# Fitting a minibinder to a polyketide cyclase family protein

The starting design is an 83-residue minibinder that sets a sheet and a helix against its target, a Pseudomonadota protein of the polyketide cyclase / dehydrase and lipid transport family.

Target sequence: MSTNNFATQSSPSAIHWPDEFRPGRVPIHIRNELNVRASPDSVWQVLIDAQRWPSFYPQASEVDLGGATTLEQDLNFSWKTMGLRINCNVREFEPESRLAWDAKGVGTWAYHAWLITPTATGCHVLTEETQHGWLCRLGQLMMPGSLHIKWHQVWLEKLELEAQCLDAGKNGH

Starting binder: DILFEEAYDSDTYSLRFRLERRGNRFYLYLYFYINGELDSEVEFEYEFDDDDDDDFDRFIDRLRRLLREDRDEFIDDFRDFYR

Predicted starting complex, target first:
């Protein structure tokens, strides 16, 4: 009975969901994770440097931070992913630990959250997203959930590679 | 082959749907414009199963139902996004 202890505990989710985006309240819930062999600090630095996302994550483009250099609490920013322009606001910002934003695009409302937890070999990175809206219903008809799961895993893997490079640069200087 | 196109227009916003079939694949394109400029272009691709003769019909029926039965909700969501 202990194969999925954290997933089966019935405790509050590790993510601090707004009520309207809680899993089970909306049709789409995407969850990805990776044990990353890089420091929490480097993972955090890569993650909040959203202007660089397009250089390593194929589904990111046209990032606009409105003059800010990196993501920060309450920042309004926009970017395109999977062809959709989304307007986001950073709702949770705990350095090296938690990042979350809500997002609004045509026909789509979403909440996307990240949790970084130190481990003996680096960190565990959890990313979860919930969505609703008529565009999500069209997506469920065509390819329900699997495309986002695929691309979010790619995002985690590329994040690891970038963070490893950052760690190596810190040591090699 | 284009199977259908629909457009929803206002003074500021335009949304177009286009469904195409190419072989055993459907491509549903959504184009969203703000003041005549392309804002978002979303593509869905569906490949129907050659071993399931009714797969195409089920897909088309579900798509038509979504567009017709949720028309008012769809229009309200569209307007609410850009209020």
């Amino acid at each position: 009975m202990s194969t999925n202890n954290f997933a089966t505990q019935s405790s509050p989710s590790a993510i601090h969901w707004p009520d309207e985006f809680r899993p089970g309240r909306v049709p789409i819930h995407i969850r990805n994770e990776l044990n990353v062999r890089a420091s929490p600090d480097s993972v955090w630095q890569v993650l909040i440097d959203a202007q660089r996302w397009p250089s390593f994550y194929p589904q990111a483009s046209e990032v606009d931070l409105g003059g800010a250099t990196t993501l920060e609490q309450d920042l309004n920013f926009s970017w395109k992913t999977m062809g959709l322009r989304i307007n986001c606001n950073v709702r949770e910002f705990e350095p090296e630990s938690r990042l979350a934003w809500d997002a609004k695009g045509v026909g789509t409302w979403a909440y996307h959250a990240w949790l970084i937890t130190p481990t003996a070999t680096g960190c565990h990175v959890l990313t979860e997203e919930t969505q609703h809206g008529w565009l999500c219903r069209l997506g469920q008809l065509m390819m329900p959930g699997s495309l986002h799961i695929k691309w979010h895993q790619v995002w985690l893997e590329k994040l690891e590679l970038e963070a490893q490079c950052l760690d190596a640069g810190k040591n090699g200087h | 082959d284009i199977l259908f196109e629909e457009a929803y227009d206002s003074d500021t916003y335009s949304l177009r749907f286009r469904l195409e079939r190419r072989g055993n694949r459907f491509y549903l394109y959504l184009y969203f414009y703000i003041n005549g400029e392309l804002d978002s272009e979303v593509e869905f691709e569906y490949e129907f199963d050659d071993d399931d003769d009714d797969d195409f019909d089920r897909f088309i029926d579900r798509l038509r139902r979504l567009l017709r039965e949720d028309r008012d909700e769809f229009i309200d969501d569209f307007r609410d996004f850009y209020r």

Binder side chains, mostly hydrophobic, gather around the target helix running from W134 to M142. The binder's fourth strand lies beside target G83, L84 and R85, while the end of its helix reaches target K104, G105 and V106. All structures and outcomes here are computed, and only experiments could confirm them.

Each round makes substitutions in the incumbent, the best design so far.

## The target helix and the neighbouring strand

Round 1. What happens when the binder takes E41K, F44D and L63I?

Result: The variant scores far below the start and is dropped. It has no reliable placement, so its contacts are unknown. Binder F44 originally meets target L135, L138, G139 and M142, and a charged aspartate would plausibly be costly in that oily patch. Its effect cannot be separated from the changes beside target G83 and L141.

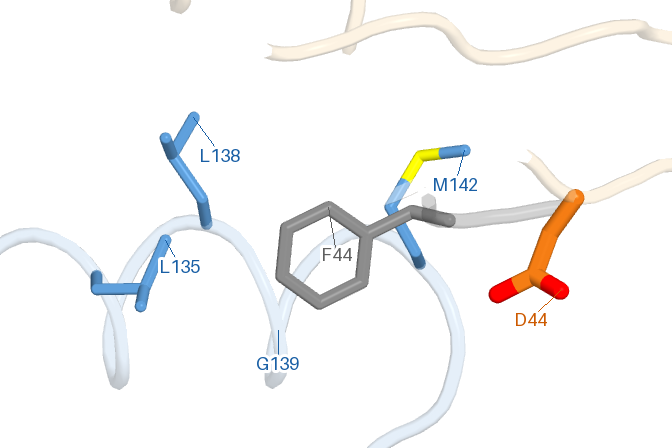
F44D is overlaid on the earlier pose, with the old side chain gray, the new one orange, and target L135, L138, G139 and M142 blue. Throughout, dashed lines are the polar contacts of just the one model drawn; the description keeps to bonds found in a majority of the models.

Round 2. How do two methionines, D39M and F59M, fare?

Result: The modelled interaction gets weaker, and neither is kept. M59 preserves the contacts with target L141 and M142, but M39 gives up the salt bridge to target R85. Binder S40 also lets go of target L84 and R85, and binder L15 leaves target W134. These losses suggest trouble mainly along the fourth strand.

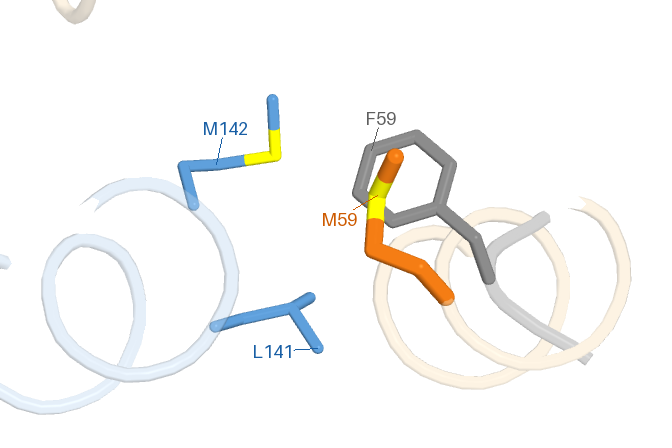
F59M is shown beside target L141 and M142.

Round 3. What does L66F do alone?

Result: Predicted affinity is about unchanged, so the start remains the incumbent. On the binder helix, the new ring keeps target L138 and trades R137 for W134. Binder D77 gains a hydrogen bond to W134 and binder F32 reaches target L84, while binder L63 loses target L141. The rearrangement brings no clear net benefit.

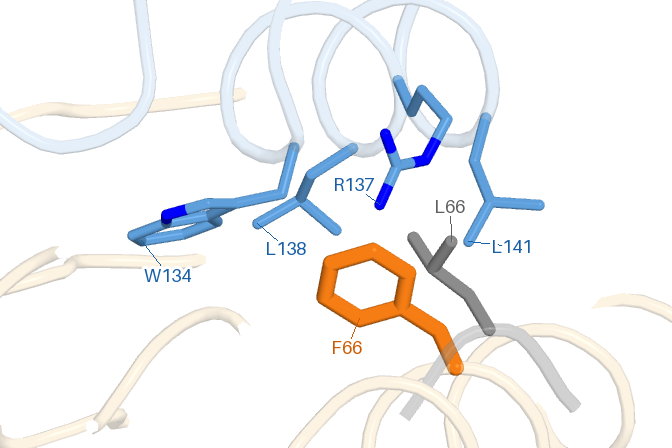
L66F appears with target W134, R137, L138 and L141.

Round 4. What about S40A together with L66R?

Result: This pair is expected to reduce affinity greatly and is discarded. No dependable bound structure emerges. Alanine lacks the hydroxyl with which binder S40 can bond to the backbone of target R85. Arginine puts a positive charge where leucine lay against target R137 and L138, so repulsion or buried charge may also contribute.

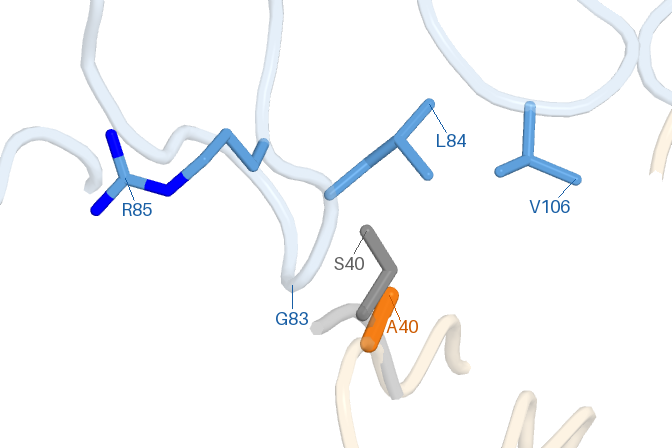
S40A is drawn with target G83, L84, R85 and V106.

Round 5. Where do F17M, F59Y and D70E leave the design?

Result: It scores about level with the incumbent, which stays. Y59 adds hydrogen bonds to the backbone of target L141 and M142, and E70 retains the salt bridge to target R137. Binder positions 17 and 30 lose target W134, while binder F32 picks it up. Gains and losses may be cancelling.

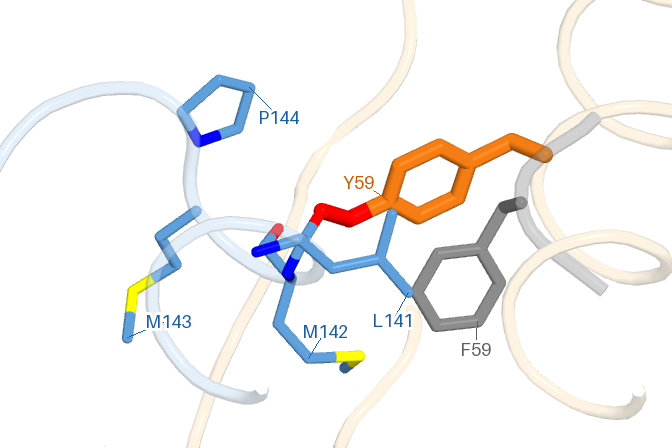
F59Y is shown with target L141, M142, M143 and P144.

Round 6. What follows from combining E41V, Y46R and L66F?

Result: The modelled interaction gets much stronger, and all three enter the new incumbent. On the fourth strand, R46 stays against target M142 and adds a hydrogen bond to the backbone of L141. Arginine generally suits the exposed carbonyls at a helix's end. F66 again meets target W134 and L138, and binder D77 again bonds to W134.

Meanwhile, binder positions 40 and 41 lose their hydrogen bonds to the target backbone, so those appear dispensable. Since L66F alone is neutral, the gain seems to need at least one of the other substitutions, perhaps acting with it.

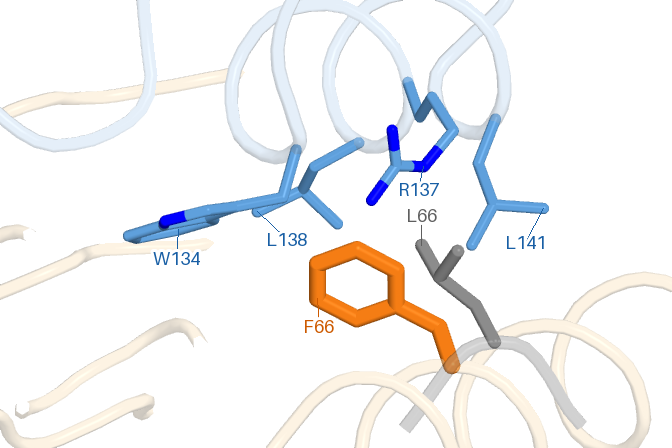
L66F is pictured among target W134, R137, L138 and L141.

## The binder's sheet face and helix flank

Round 7. How does this incumbent respond to F44Y, R46E and E73R?

Result: The variant underperforms badly in silico and is set aside without a trustworthy pose. Y44 brings a hydroxyl to a hydrophobic patch, E46 cannot donate arginine's hydrogen bond to target L141, and R73 replaces a salt bridge partner of target R137 with a like charge. Any of these could contribute.

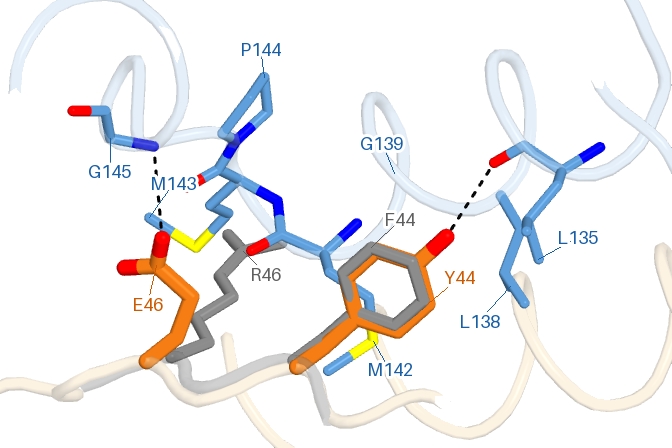
F44Y and R46E are shown near target L135, L138, G139 and M142 through G145.

Round 8. What is the effect of three aromatics, L28Y, L30F and E73Y?

Result: Predicted affinity falls steeply, and the incumbent stands. Both third-strand positions lose target L138, and F30 also leaves W134, only grazing L135. Binder F44 loses L138 too. Although Y73 lies against target W134 and R137 and the strand hydrogen bonds return, the larger rings may keep the target helix from settling onto the sheet.

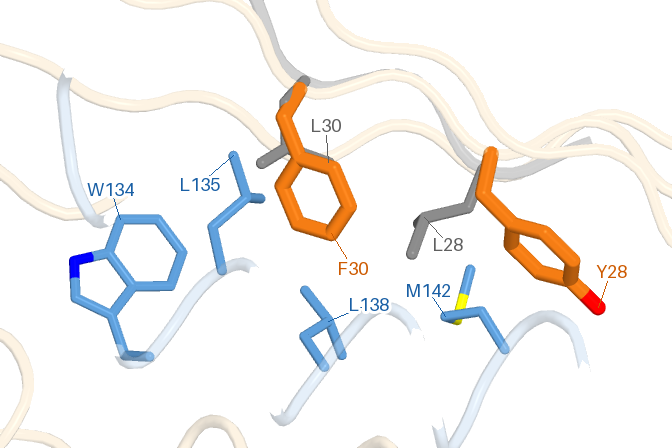
L30F and L28Y appear beside target W134, L135, L138 and M142.

Round 9. How do F32R and E73S compare with the incumbent?

Result: They score far below it and are not retained. The variant cannot be placed with confidence. In the incumbent, F32 covers target L84 and V106, nonpolar residues that offer arginine no countercharge. Serine also cannot reproduce the salt bridge from binder E73 to target R137, and this round cannot apportion the loss.

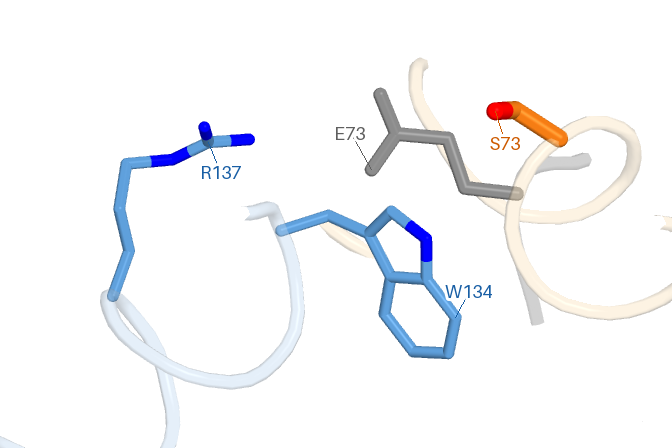
E73S is drawn with target W134 and R137.

Round 10. What comes of F32H, D70V and F81Y?

Result: The modelled interaction holds roughly steady, and the incumbent is unchanged. H32 keeps target V106 but loses L84, while V70 exchanges the R137 salt bridge for contact with target W134. Y81 merely brushes target G105, where phenylalanine spanned R85 to N87 and K104 to V106. Renewed contacts from binder D39 and S40 to the target strand may compensate.

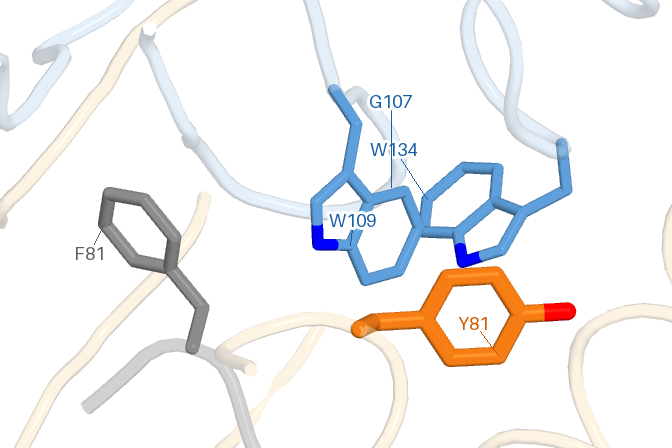
F81Y is shown with the old binder laid onto the new pose, alongside target G107, W109 and W134.

## Around target W134 and V106

Round 11. What does D70Y do by itself?

Result: It is expected to enhance affinity and joins the incumbent. This helix position gives up its salt bridge to target R137 and rests a ring against W134. Binder E73 loses its own bridge to R137, while binder Y82 gains a hydrogen bond to target R85. A broad aromatic contact may be worth more here than exposed charge pairs, which compete with water. Valine also reaches W134 in round 10 without a gain, but it is smaller and comes with other changes.

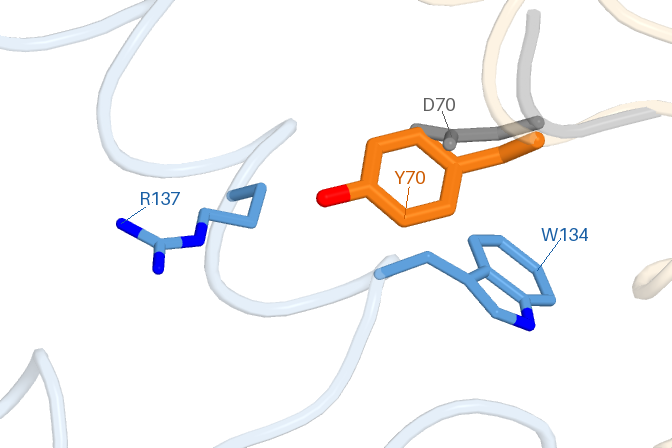
D70Y is pictured beside target W134 and R137.

Round 12. How do F32I, V42F and F81W play out?

Result: The design underperforms by a wide margin in silico, so none carries forward. I32 loses target L84 and only skims V106. W81 keeps target K104 to V106 but leaves R85 to N87. F42 extends its reach from target L84 to G83 and L135. All three remain hydrophobic, which suggests a problem of shape.

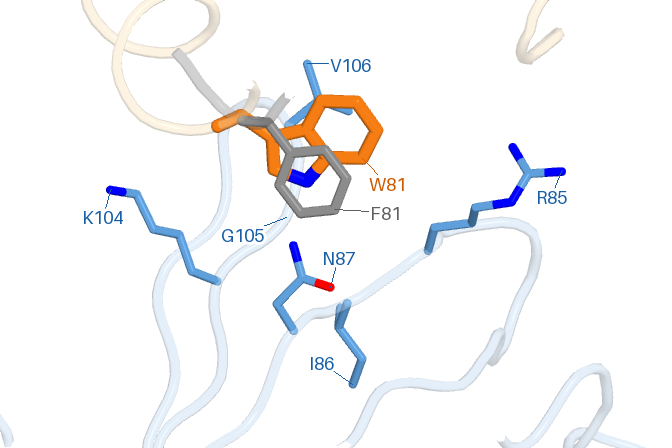
F81W appears with target R85, I86, N87, K104, G105 and V106.

Round 13. What happens when F17M is made alone?

Result: It scores below the incumbent, and phenylalanine stays. This second-strand position loses target L138 and makes only glancing contact with W134. Binder F32 and Y82 also lose their links to target L84 and R85, respectively. The rigid ring may support the interface better than a flexible chain. In round 5, the different background or accompanying substitutions could hide that cost.

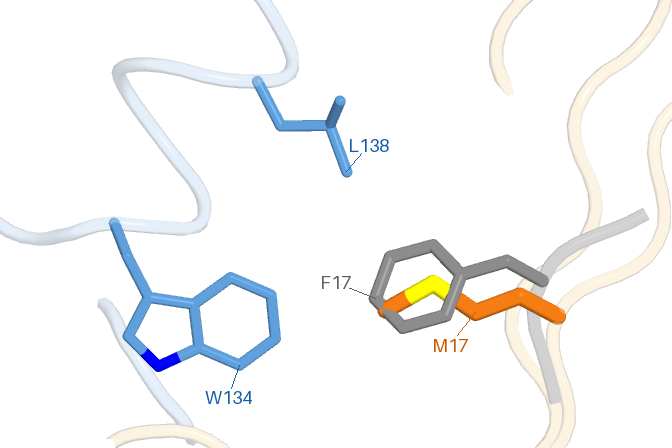
F17M is shown near target W134 and L138.

Round 14. What about two beta-branched residues, F32V and F44T?

Result: The modelled interaction gets far weaker, and both are rejected. T44 retains target M142 but loses L135, L138 and G139, while V32 keeps V106 and loses L84. Some contacts form elsewhere, yet the short side chains probably leave hydrophobic surface uncovered. Neither substitution is tested alone.

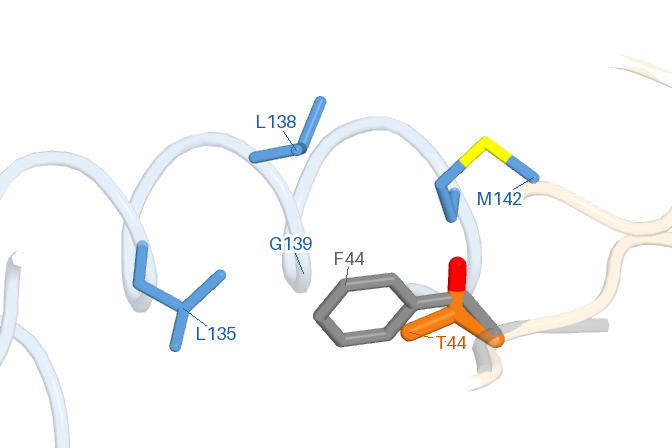
F44T is drawn against target L135, L138, G139 and M142.

Round 15. How does the shorter acid of E73D fare?

Result: Computed affinity hardly moves, and E73 is retained. Either side chain just grazes target W134. With the salt bridge to target R137 already absent since round 11, there seems to be little to lose.

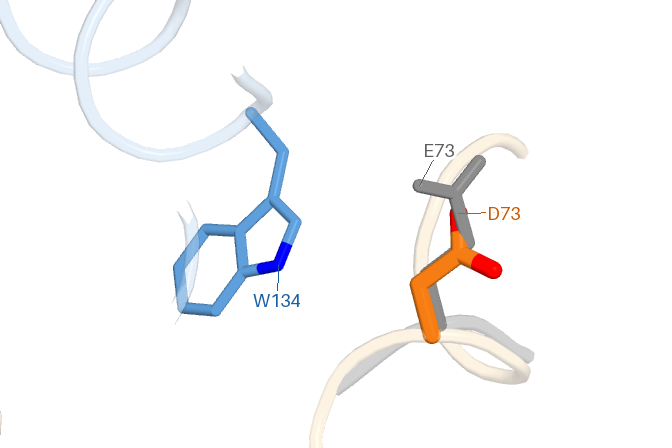
E73D appears next to target W134.

Round 16. What do I34V and F78M do together?

Result: The pair outperforms the incumbent in silico and is kept. Position 34, on the third strand, has no persistent target contact before or after, and helix position 78 meets target V106 either way. Binder Y82 trades its hydrogen bond to target R85 for contact with V106. These small shifts do not clearly explain the gain.

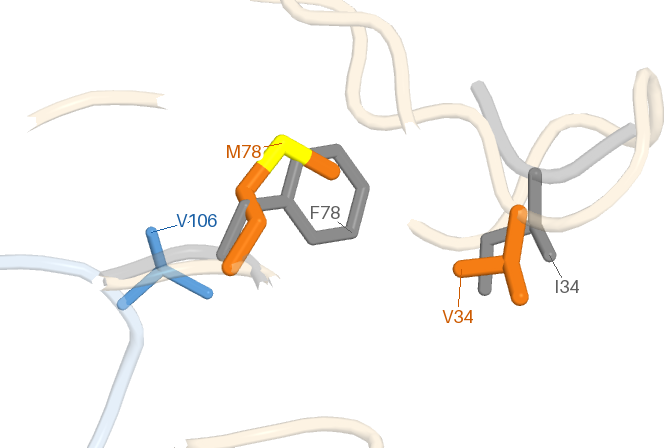
F78M and I34V are shown with target V106.

## The interface as a whole

The best design overall comes from round 16. It carries I34V, E41V, Y46R, L66F, D70Y and F78M, has a confidently predicted interface, and scores far above the start.

Final binder: DILFEEAYDSDTYSLRFRLERRGNRFYLYLYFYVNGELDSVVEFEREFDDDDDDDFDRFIDRLRRFLREYRDEFIDDMRDFYR

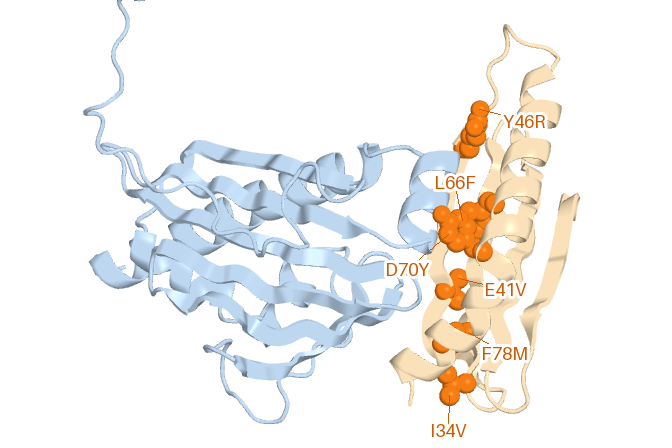
The whole final complex shows the target in pale blue and the binder in pale orange, with side chains that differ from the start as orange spheres.

The predictions favor a fitted hydrophobic cradle for the target helix. On the binder sheet, that means phenylalanines at 17 and 44 and leucines at 28 and 30, all meeting target L138. On the binder helix, aromatic F66, Y70 and F74 surround target W134, with D77 accepting a hydrogen bond. Nonpolar F59 and L63 cover target L141, and R46 donates a hydrogen bond to its backbone. Single substitutions support F17 and Y70 directly, while the other preferences rest on contacts or grouped changes.

At the second patch, around target L84 and V106, the predictions favor phenylalanine at binder positions 32 and 81, with M78 alongside, although H32 and Y81 are tolerated in one combination. An acid at binder 39 appears worth keeping for target R85, whereas salt bridges to target R137 are dispensable.

The changes to avoid are those found in the designs predicted to be weakest: polar or small residues at 44, arginine at 32 or 66, short branched residues at 32, charge reversals at 46 and 73, and extra bulk at 28, 30 and 42 or tryptophan at 81.